# Mutating an antibody Fv against a bacterial acyl-CoA thioesterase

Target, a bacterial acyl-CoA thioesterase: MTAEPPMFSHRLRVRYAEVDAQAVVYNAHYLMYYDIALVEYLRAQGLPEPATPPEPGRDFVVKRTSLEFDAPLRLDDLFDVTCRVARLGRSSITFALTIVRAGESTPCNRGEIIWVYTDMQQRRACPIPAHLRALLLGAATTSAPARP

Starting Fv, numbered sequentially along each chain: VH: EVKLHQSGAELVNPGASVKISCKAPGYISLSYLLEWVKQRPGHGLEWIGEINTRNGKTNYNEKFKDKATFTADTSSNTAYMQLSSLTSDDSAVYYCAKVNFLYWGQGTTVTVSS VL: DIELTQSPSSMYASLGERVTITCKASQDVYNALNWFQQKPGKSPKTLIYHANYLQDGVPSRFSGSGSGQDYSLIISSLEFEDMGIYYCLQQFKKPYTFGGGTKLELK

Predicted starting complex, target first:
Amino acid sequence: MTAEPPMFSHRLRVRYAEVDAQAVVYNAHYLMYYDIALVEYLRAQGLPEPATPPEPGRDFVVKRTSLEFDAPLRLDDLFDVTCRVARLGRSSITFALTIVRAGESTPCNRGEIIWVYTDMQQRRACPIPAHLRALLLGAATTSAPARP
Amino acid sequence: EVKLHQSGAELVNPGASVKISCKAPGYISLSYLLEWVKQRPGHGLEWIGEINTRNGKTNYNEKFKDKATFTADTSSNTAYMQLSSLTSDDSAVYYCAKVNFLYWGQGTTVTVSS
Amino acid sequence: DIELTQSPSSMYASLGERVTITCKASQDVYNALNWFQQKPGKSPKTLIYHANYLQDGVPSRFSGSGSGQDYSLIISSLEFEDMGIYYCLQQFKKPYTFGGGTKLELK
Repeated sequence: MTAEPPMFSHRLRVRYAEVDAQAVVYNAHYLMYYDIALVEYLRAQGLPEPATPPEPGRDFVVKRTSLEFDAPLRLDDLFDVTCRVARLGRSSITFALTIVRAGESTPCNRGEIIWVYTDMQQRRACPIPAHLRALLLGAATTSAPARP
Repeated sequence: EVKLHQSGAELVNPGASVKISCKAPGYISLSYLLEWVKQRPGHGLEWIGEINTRNGKTNYNEKFKDKATFTADTSSNTAYMQLSSLTSDDSAVYYCAKVNFLYWGQGTTVTVSS
Repeated sequence: DIELTQSPSSMYASLGERVTITCKASQDVYNALNWFQQKPGKSPKTLIYHANYLQDGVPSRFSGSGSGQDYSLIISSLEFEDMGIYYCLQQFKKPYTFGGGTKLELK
């Protein structure tokens, strides 16, 4: 029953290229917003860029992505993408993400993304080592603001 | 056991400066945040600050912002801390740490002579 | 700054005994709390990260528990090599801060 812990957040603005004829964001772009926020989360934790594997021959692979659409984002909306680690297993990590319009508290969209730590040669799940666990569980709560 | 390698002990005069190095093994260098810690007998452990070795961004503990300066050389996976205007209060063991303090250096003893 | 208060500051315990060391934070640190062991003349060694995750290579007799402001390090059955000083560290809010330490000695 305690207050929710502070969550990592990254602020974005809906741009013209992202909306349909009714100025509503097309559903595929919500996953892009979540991917942007996850990259910024990793950067804030001190992890390398997504193109750099965390260990030679091993990397995270997306296992599952699910999105729930509760309300639309519209052209020029300012919104926050929040991210937290919902579950950390032996070989997997589950992120829980939300999109909230600036100044509001009710999510417009909710997401869940599961990554599996994978030996890329054998294409099999492998244990997440402690150094990656510690970085993924870090305490950073915000990203750097977007530059003009 | 994974260890960061720090430069050796220093004996220095008051008012001088000293520069301590900390080198990470290759796979640990994939984590860009590096922490510096001071330990004096009777004063416990104090966080001096951190540097992101990728982009050079620093965060200093306010207590040390006029004492310590962090730099890094990504080509050699080496971070540096310079301590300036040394006094006897700066005599301590200094540690580096990485990956949310999971890996520590062996420590560098700095002794400021009278 | 977030203050961490460790208890006890020192203690004696017998081999095989269950040992509990506590760390109280001045505010919620949301499990961003690590435990370290330091032996004389050596650098700190991380035992527990993020309140209750065991570092690779650390014996399973060590565990961490707690949440909010109240955290504990537990040694289920004390062994001779467990003598030393134990510290907690919070990484929730900068400046990061350490507890004052708990010296564990053989009875």

Every structure and binding outcome here is a prediction from a modeled interface, not a measurement.

## 1. Heavy-chain N55T

Asn55, in CDR-H2, had no stable contact with the target. Replacing it with threonine was predicted to be tolerated. Thr55 made no stable contact either, which probably explains why the swap mattered so little. The starting design remained the template.

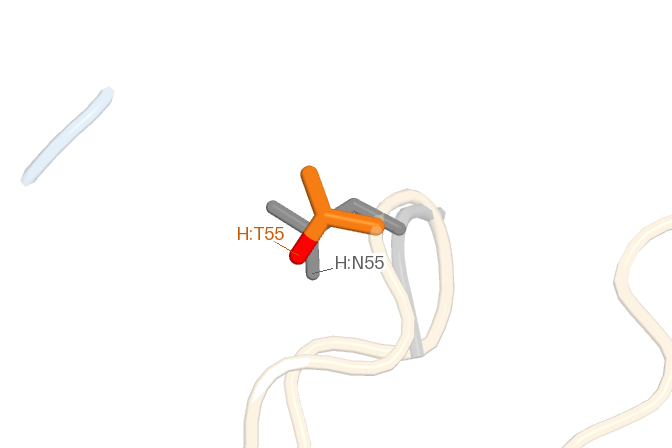
Heavy-chain N55T, with the old side chain gray and the new one orange; target residues, blue in these close-ups, are too distant to appear. Dashes in these pictures mark polar contacts in a single prediction; the text follows the consensus of the predictions, so the two can differ.

## 2. Light-chain D56Y

Asp56 of CDR-L2 rested against Ala130 in a target helix. Tyrosine here was predicted to be severely damaging and was dropped. No reliable binding pose emerged, so the cause is uncertain: the ring may have been too bulky, or the negative charge may have mattered.

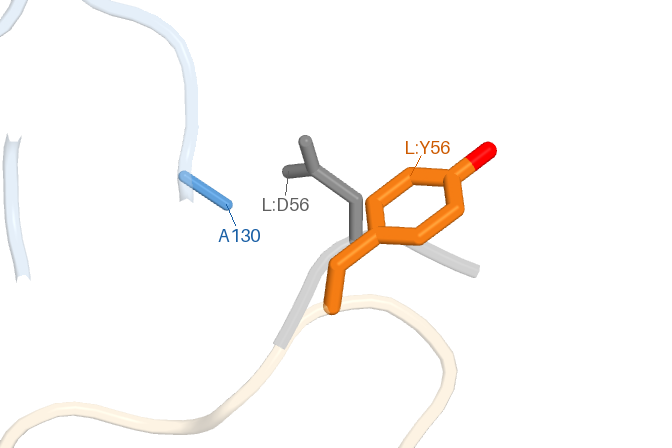
Light-chain D56Y beside target Ala130.

## 3. Heavy-chain L30R and light-chain D56E

Heavy-chain Leu30, in CDR-H1, only grazed the target loop between Gly46 and Pro54, while light-chain Asp56 touched Ala130. The pair of mutations was predicted to be advantageous and became the template.

Arg30 lay against target Thr52 and Pro56 and hydrogen-bonded to the Pro53 backbone; Glu56 had no stable partner. Heavy-chain Leu33 gained target Gln45, though some packing on Ala130 and Ala134 was lost. Arginine's reach and hydrogen-bond donors plausibly suit a proline-rich loop with free carbonyls, but this mutant alone could not assign credit.

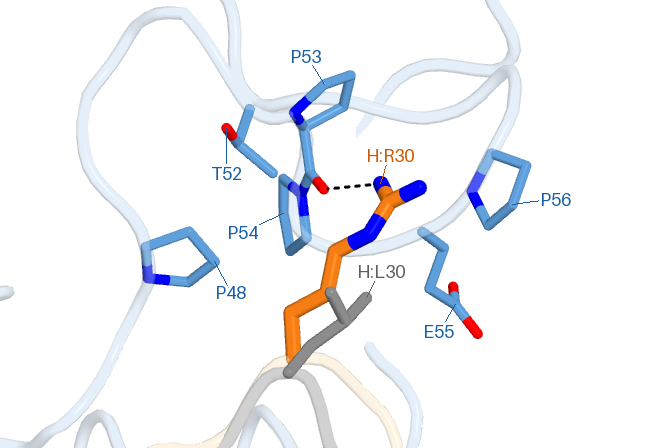
Heavy-chain L30R with target Pro48 and Thr52 through Pro56.

## 4. Heavy-chain Y32K and light-chain Y96F

Heavy-chain Tyr32 (CDR-H1) covered target Gly46, Leu47 and Pro48, with a backbone-to-backbone hydrogen bond to Gly46. Light-chain Tyr96 (CDR-L3) merely brushed Ala140. The prediction was strongly damaging, and neither mutation was kept. The model gave no trustworthy pose. Losing a ring from that nonpolar patch seems the likelier cause, though the two changes were not separated.

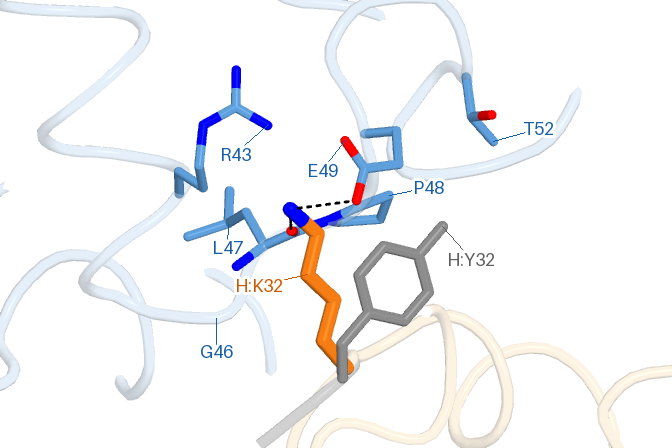
Heavy-chain Y32K with target Arg43, Gly46 through Glu49, and Thr52.

## 5. Light-chain Y30K

Light-chain Tyr30, in CDR-L1, packed against target Pro5 and Pro6. Lysine was predicted to be highly damaging, leaving the template unchanged. The complex could not be modeled with confidence. Aromatic rings stack well on prolines, and a flexible, charged chain was probably a poor substitute.

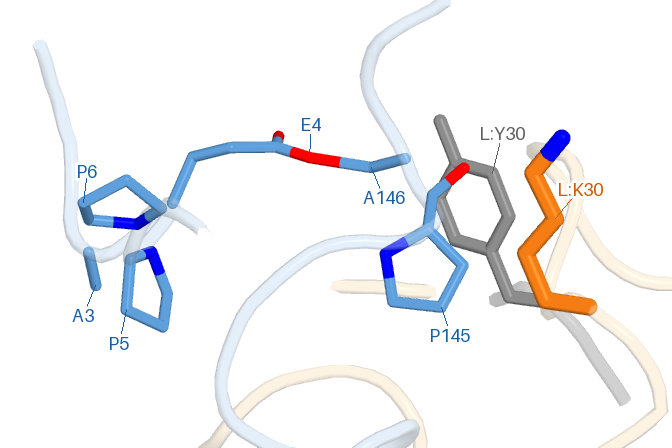
Light-chain Y30K near target Ala3 through Pro6, Pro145 and Ala146.

## 6. Heavy-chain N100K

Asn100, in CDR-H3, hydrogen-bonded to the backbone of target Ala134 and touched Leu135. This mutation was predicted to be advantageous and was carried forward. Lys100 gave up the backbone bond, but packed along Ala134 and Leu135 and hydrogen-bonded to Gln45. Lysine likely fitted because its hydrocarbon stem could cover one helix while its amine reached a polar partner on another.

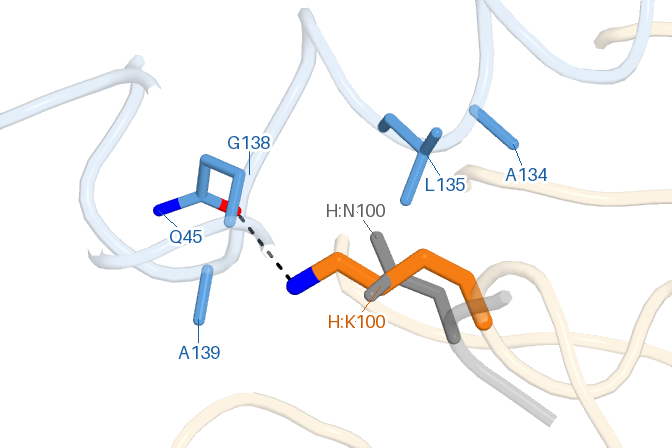
Heavy-chain N100K among target Gln45, Ala134, Leu135, Gly138 and Ala139.

## 7. Heavy-chain R30F and K100N

Arg30 held the target loop at Thr52, Pro53 and Pro56, and Lys100 linked Gln45 to Ala134 and Leu135. Changing both was predicted to be very damaging, so the template stood.

Phe30 left the loop for target His131 and Leu135, Asn100 returned to the Ala134 backbone, and light-chain Phe92 picked up Ala140. Undoing N100K presumably explained part of the loss, and phenylalanine's inability to bond to Pro53 may have added to it.

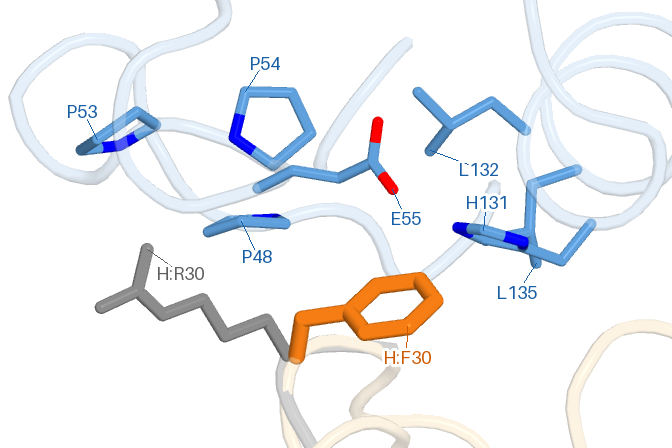
Heavy-chain R30F with target Pro48, Pro53, Pro54, His131 and Leu135.

## 8. Heavy-chain Y27G and R30M, light-chain N31S

In CDR-H1, Tyr27 skimmed target His131 and Arg30 gripped the Pro53 loop; light-chain Asn31 (CDR-L1) had no lasting contact. The combination was predicted to be damaging and was discarded.

Neither Gly27 nor light-chain Ser31 engaged the target, while Met30 touched Pro54 and His131. Heavy-chain Ser31 gained Leu135, and Tyr32 lost its packing on Gly46. The missing arginine hydrogen bond is one possible reason; a looser CDR-H1 from the glycine is another.

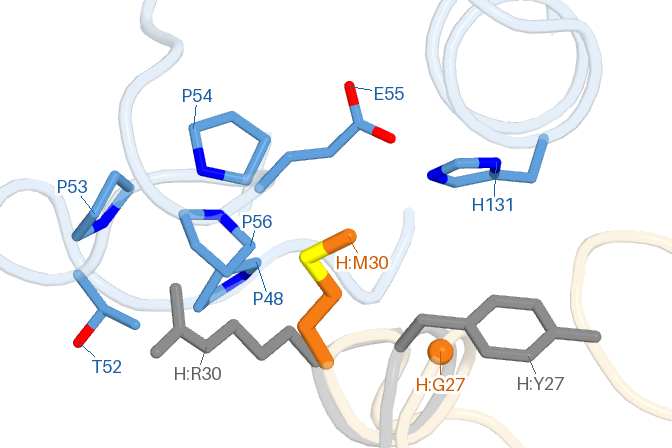
Heavy-chain R30M and Y27G near target Pro48, Thr52 through Pro56, and His131.

## 9. Heavy-chain R30F and R54E

Arg30 bonded to the target's Pro53 backbone, and Arg54 of CDR-H2 formed a salt bridge with Glu49. The predicted effect was heavily damaging, and both arginines stayed.

Phe30 settled against target Leu47, Pro48, His131 and Leu132, Glu54 found no partner, and heavy-chain Tyr32 stopped packing on Gly46. The added hydrophobic contact apparently could not offset the lost polar bonds, and Glu54 may also have been repelled by Glu49.

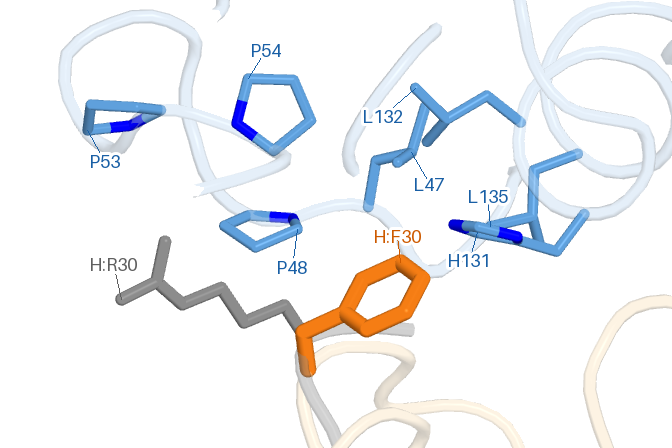
Heavy-chain R30F with target Leu47, Pro48, His131, Leu132 and Leu135.

## 10. Heavy-chain R30A, L33I and K100N

Here the mutations replaced Arg30 on the Pro53 loop, CDR-H1 Leu33 on target Gln45 and Gly46, and Lys100 on Gln45, Ala134 and Leu135. Together they were predicted to be severely damaging and were not adopted.

Ala30 scarcely reached Gly46 and Pro48, Ile33 touched only Gly46, and Asn100 made just its bond to the Ala134 backbone. Shortening both long, basic side chains probably cost the most.

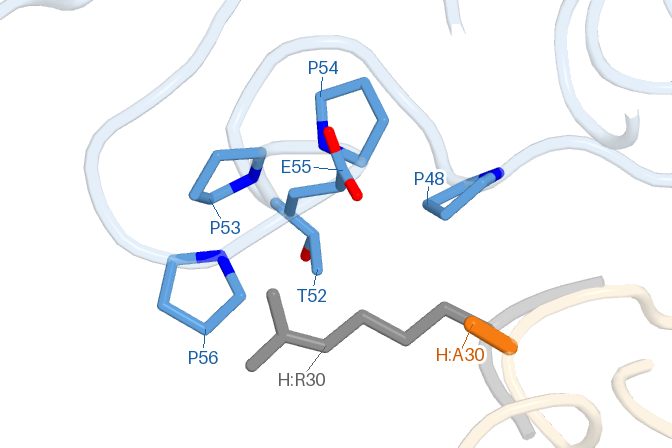
Heavy-chain R30A facing target Pro48 and Thr52 through Pro56.

## 11. Light-chain N31T and Y49Q

Asn31 had no stable target contact, whereas framework Tyr49 lay across target Ala130, Arg133 and Ala134. This mutant was predicted to be damaging and was set aside.

Thr31 also stayed unengaged. Gln49 hydrogen-bonded to the Ala134 backbone and touched Ala134 and Leu137, but left Ala130 and Arg133. Heavy-chain Arg30 gained a bond to the Pro54 backbone while losing Thr52 and Pro56, and Tyr32 lost packing on Gly46. A broad ring probably suits this alanine-rich helix face better than an amide.

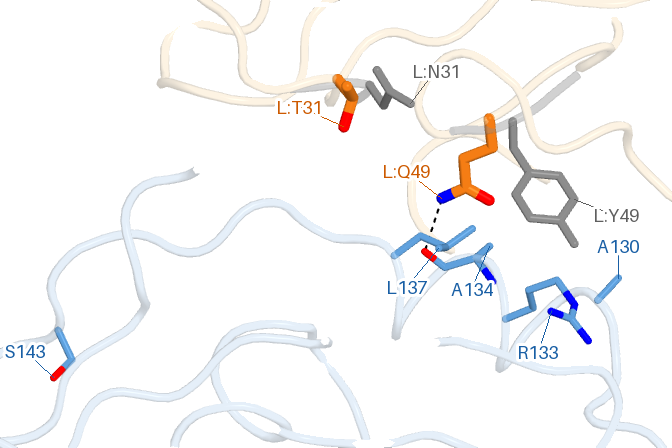
Light-chain Y49Q and N31T with target Ala130, Arg133, Ala134, Leu137 and Ser143.

## 12. Heavy-chain R30L

Arg30, which touched target Thr52 and Pro56 and bonded to Pro53, reverted to the original leucine. On its own, this was predicted to be damaging, so arginine was retained. Leu30 contacted only Pro54. This isolated arginine's contribution and suggested that its reach and backbone hydrogen bond were worth more than nonpolar contact alone.

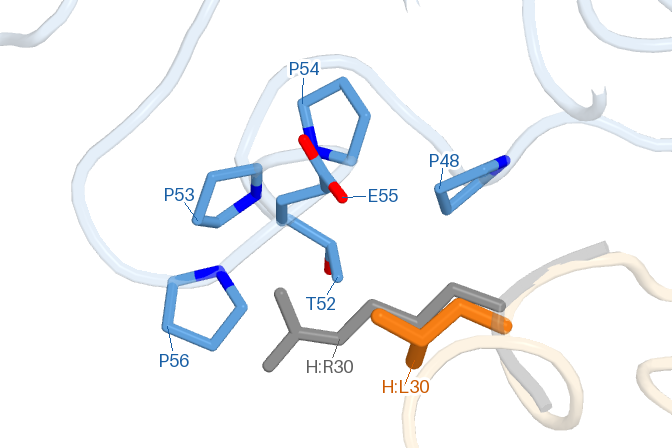
Heavy-chain R30L alongside target Pro48 and Thr52 through Pro56.

## 13. Heavy-chain V99Y

Val99 of CDR-H3 sat against target His131 and Leu135. Tyrosine was predicted to be tolerated, with no clear gain, and the template kept valine.

Tyr99 touched the same residues, suggesting room for a larger side chain. CDR-H1 contacts shifted: Tyr27 met target Pro56, Ser31 bonded to the Gly46 backbone and Tyr32 to Glu49, while Arg30 lost Thr52 and Tyr32 lost packing on Gly46. These changes may have roughly canceled.

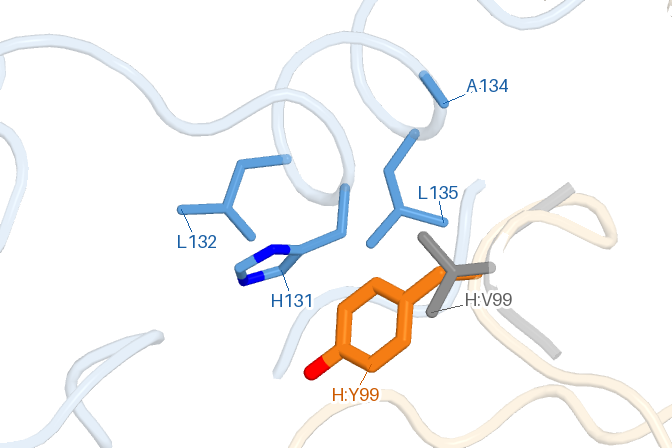
Heavy-chain V99Y with target His131, Leu132, Ala134 and Leu135.

## 14. Heavy-chain L33I, light-chain Y49F and Q91L

Heavy-chain Leu33 touched target Gln45 and Gly46. Light-chain Tyr49 covered Ala130, Arg133 and Ala134, and Gln91 (CDR-L3) lightly brushed Ala139. The predicted outcome was advantageous, and all three mutations entered the template.

Phe49 preserved the helix contacts, so the hydroxyl appeared dispensable. Ile33 kept only Gly46, Leu91 had no stable target contact, and heavy-chain Arg30 lost Thr52. These contacts did not explain the gain, and no single mutation could be credited.

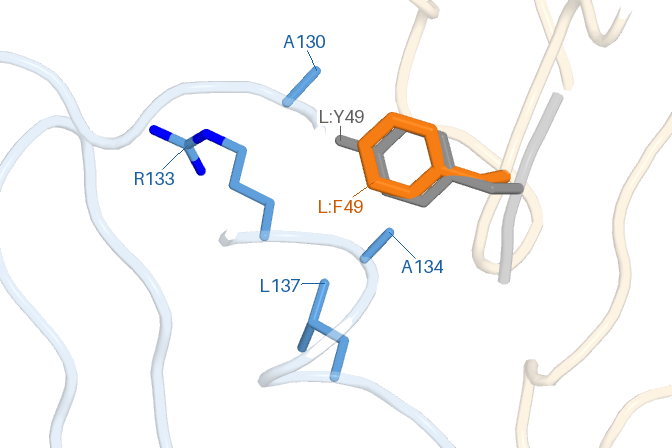
Light-chain Y49F against target Ala130, Arg133, Ala134 and Leu137.

## 15. Heavy-chain Y32F, K100L and L102G

Tyr32 bonded to target Gly46 and covered Leu47 and Pro48. In CDR-H3, Lys100 bridged Gln45 to Ala134 and Leu135, and Leu102 packed on His131 and Ala134. The set was predicted to be strongly damaging and was rejected.

Phe32 kept the backbone bond and loop packing, and heavy-chain Ile28 gained His131. Leu100 touched Leu135 and Gly138 but could not bond to Gln45, and Gly102 lost contact with the helix. The CDR-H3 changes therefore looked the likelier cause.

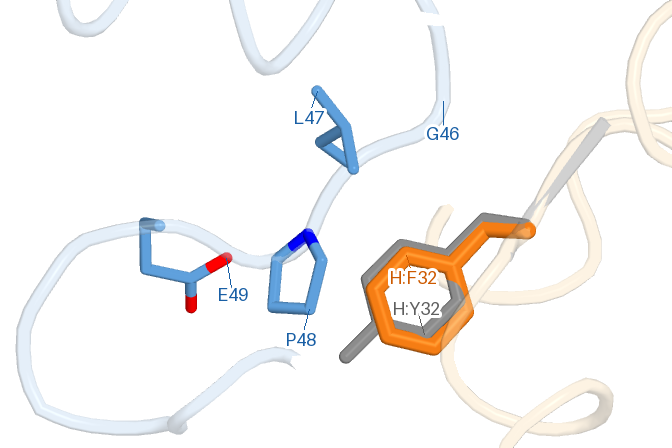
Heavy-chain Y32F over target Gly46 through Glu49.

## 16. Heavy-chain L102N and light-chain H50F

Heavy-chain Leu102 leaned on target His131 and Ala134. Light-chain His50 (CDR-L2) both packed on Leu137 and hydrogen-bonded to its backbone. Replacing them was predicted to be damaging, and the template was unchanged.

Asn102 only grazed Ala134, Phe50 kept the packing without the bond, and heavy-chain Lys100 lost Ala134. Either weaker helix packing or the loss of histidine's donor could have been responsible.

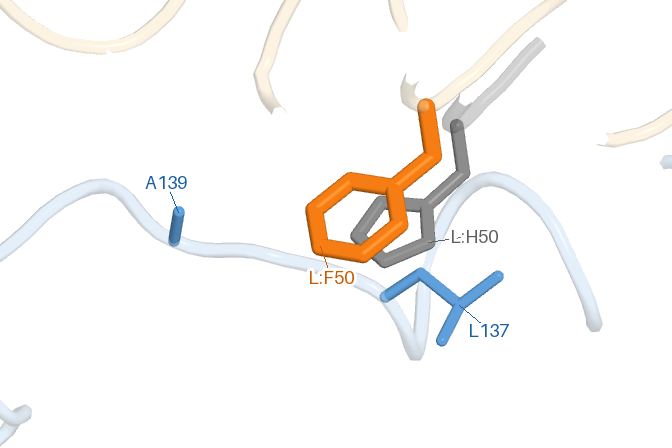
Light-chain H50F next to target Leu137 and Ala139.

## 17. Heavy-chain R30W and light-chain F49L

Heavy-chain Arg30 engaged target Pro53 and Pro56, while light-chain Phe49 spanned Ala130, Arg133 and Ala134. The prediction for this pair was very damaging, and neither was kept. No dependable pose was obtained. Tryptophan may have been too rigid to stand in for arginine, and leucine may have covered too little helix, but their effects could not be separated.

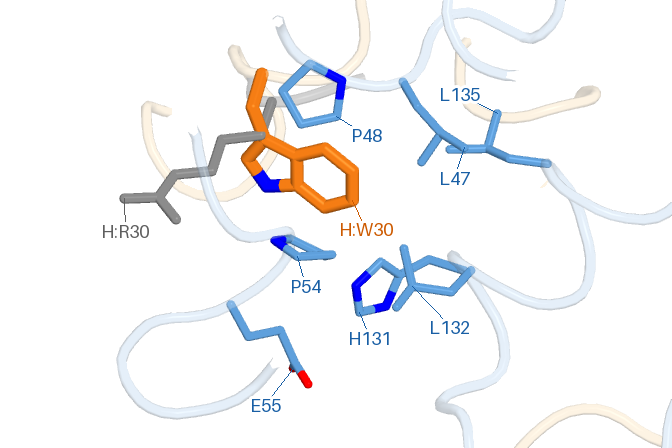
Heavy-chain R30W near target Leu47, Pro48, Pro54, Glu55, His131 and Leu135.

## The best design and what the target wants

Mutant 14 was the best overall, carrying heavy-chain L30R, L33I and N100K and light-chain Y49F, D56E and Q91L. It was predicted to bind far better than the starting Fv, with moderate confidence in the modeled interface.

Final sequence: VH: EVKLHQSGAELVNPGASVKISCKAPGYISRSYILEWVKQRPGHGLEWIGEINTRNGKTNYNEKFKDKATFTADTSSNTAYMQLSSLTSDDSAVYYCAKVKFLYWGQGTTVTVSS VL: DIELTQSPSSMYASLGERVTITCKASQDVYNALNWFQQKPGKSPKTLIFHANYLQEGVPSRFSGSGSGQDYSLIISSLEFEDMGIYYCLQLFKKPYTFGGGTKLELK

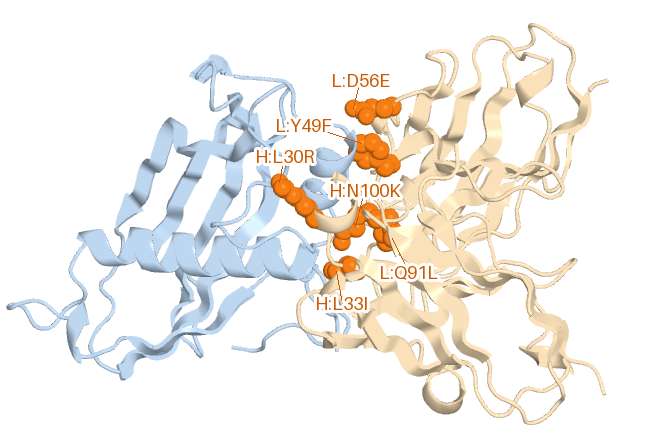
The final complex, with the target pale blue, the Fv pale orange and the mutated side chains as orange spheres.

The predictions favored long, hydrogen-bond-donating side chains on the heavy chain: Arg30 for the target's Pro53 backbone and Lys100 for Gln45, each supported by a single mutation. They also favored an aromatic at heavy-chain 32 over Leu47 and Pro48, and Arg54 opposite Glu49, though those were only changed in combinations.

On the target helix from Ala130 to Leu137, the models preferred nonpolar coverage from heavy-chain Leu102 and an aromatic at light-chain 49, with light-chain His50 bonding to Leu137. Heavy-chain 99 accepted valine or tyrosine. Light-chain Tyr53 on Leu88 and Leu137, and heavy-chain Tyr103 on His131, were never varied. Near target Pro5, light-chain Tyr30 appeared important.

The predictions argued against lysine at light-chain 30, tyrosine at light-chain 56 and hydrophobic replacements for heavy-chain Arg30. More tentatively, they disfavored an acid facing target Glu49 and small or polar replacements for heavy-chain Leu102 or the ring at light-chain 49.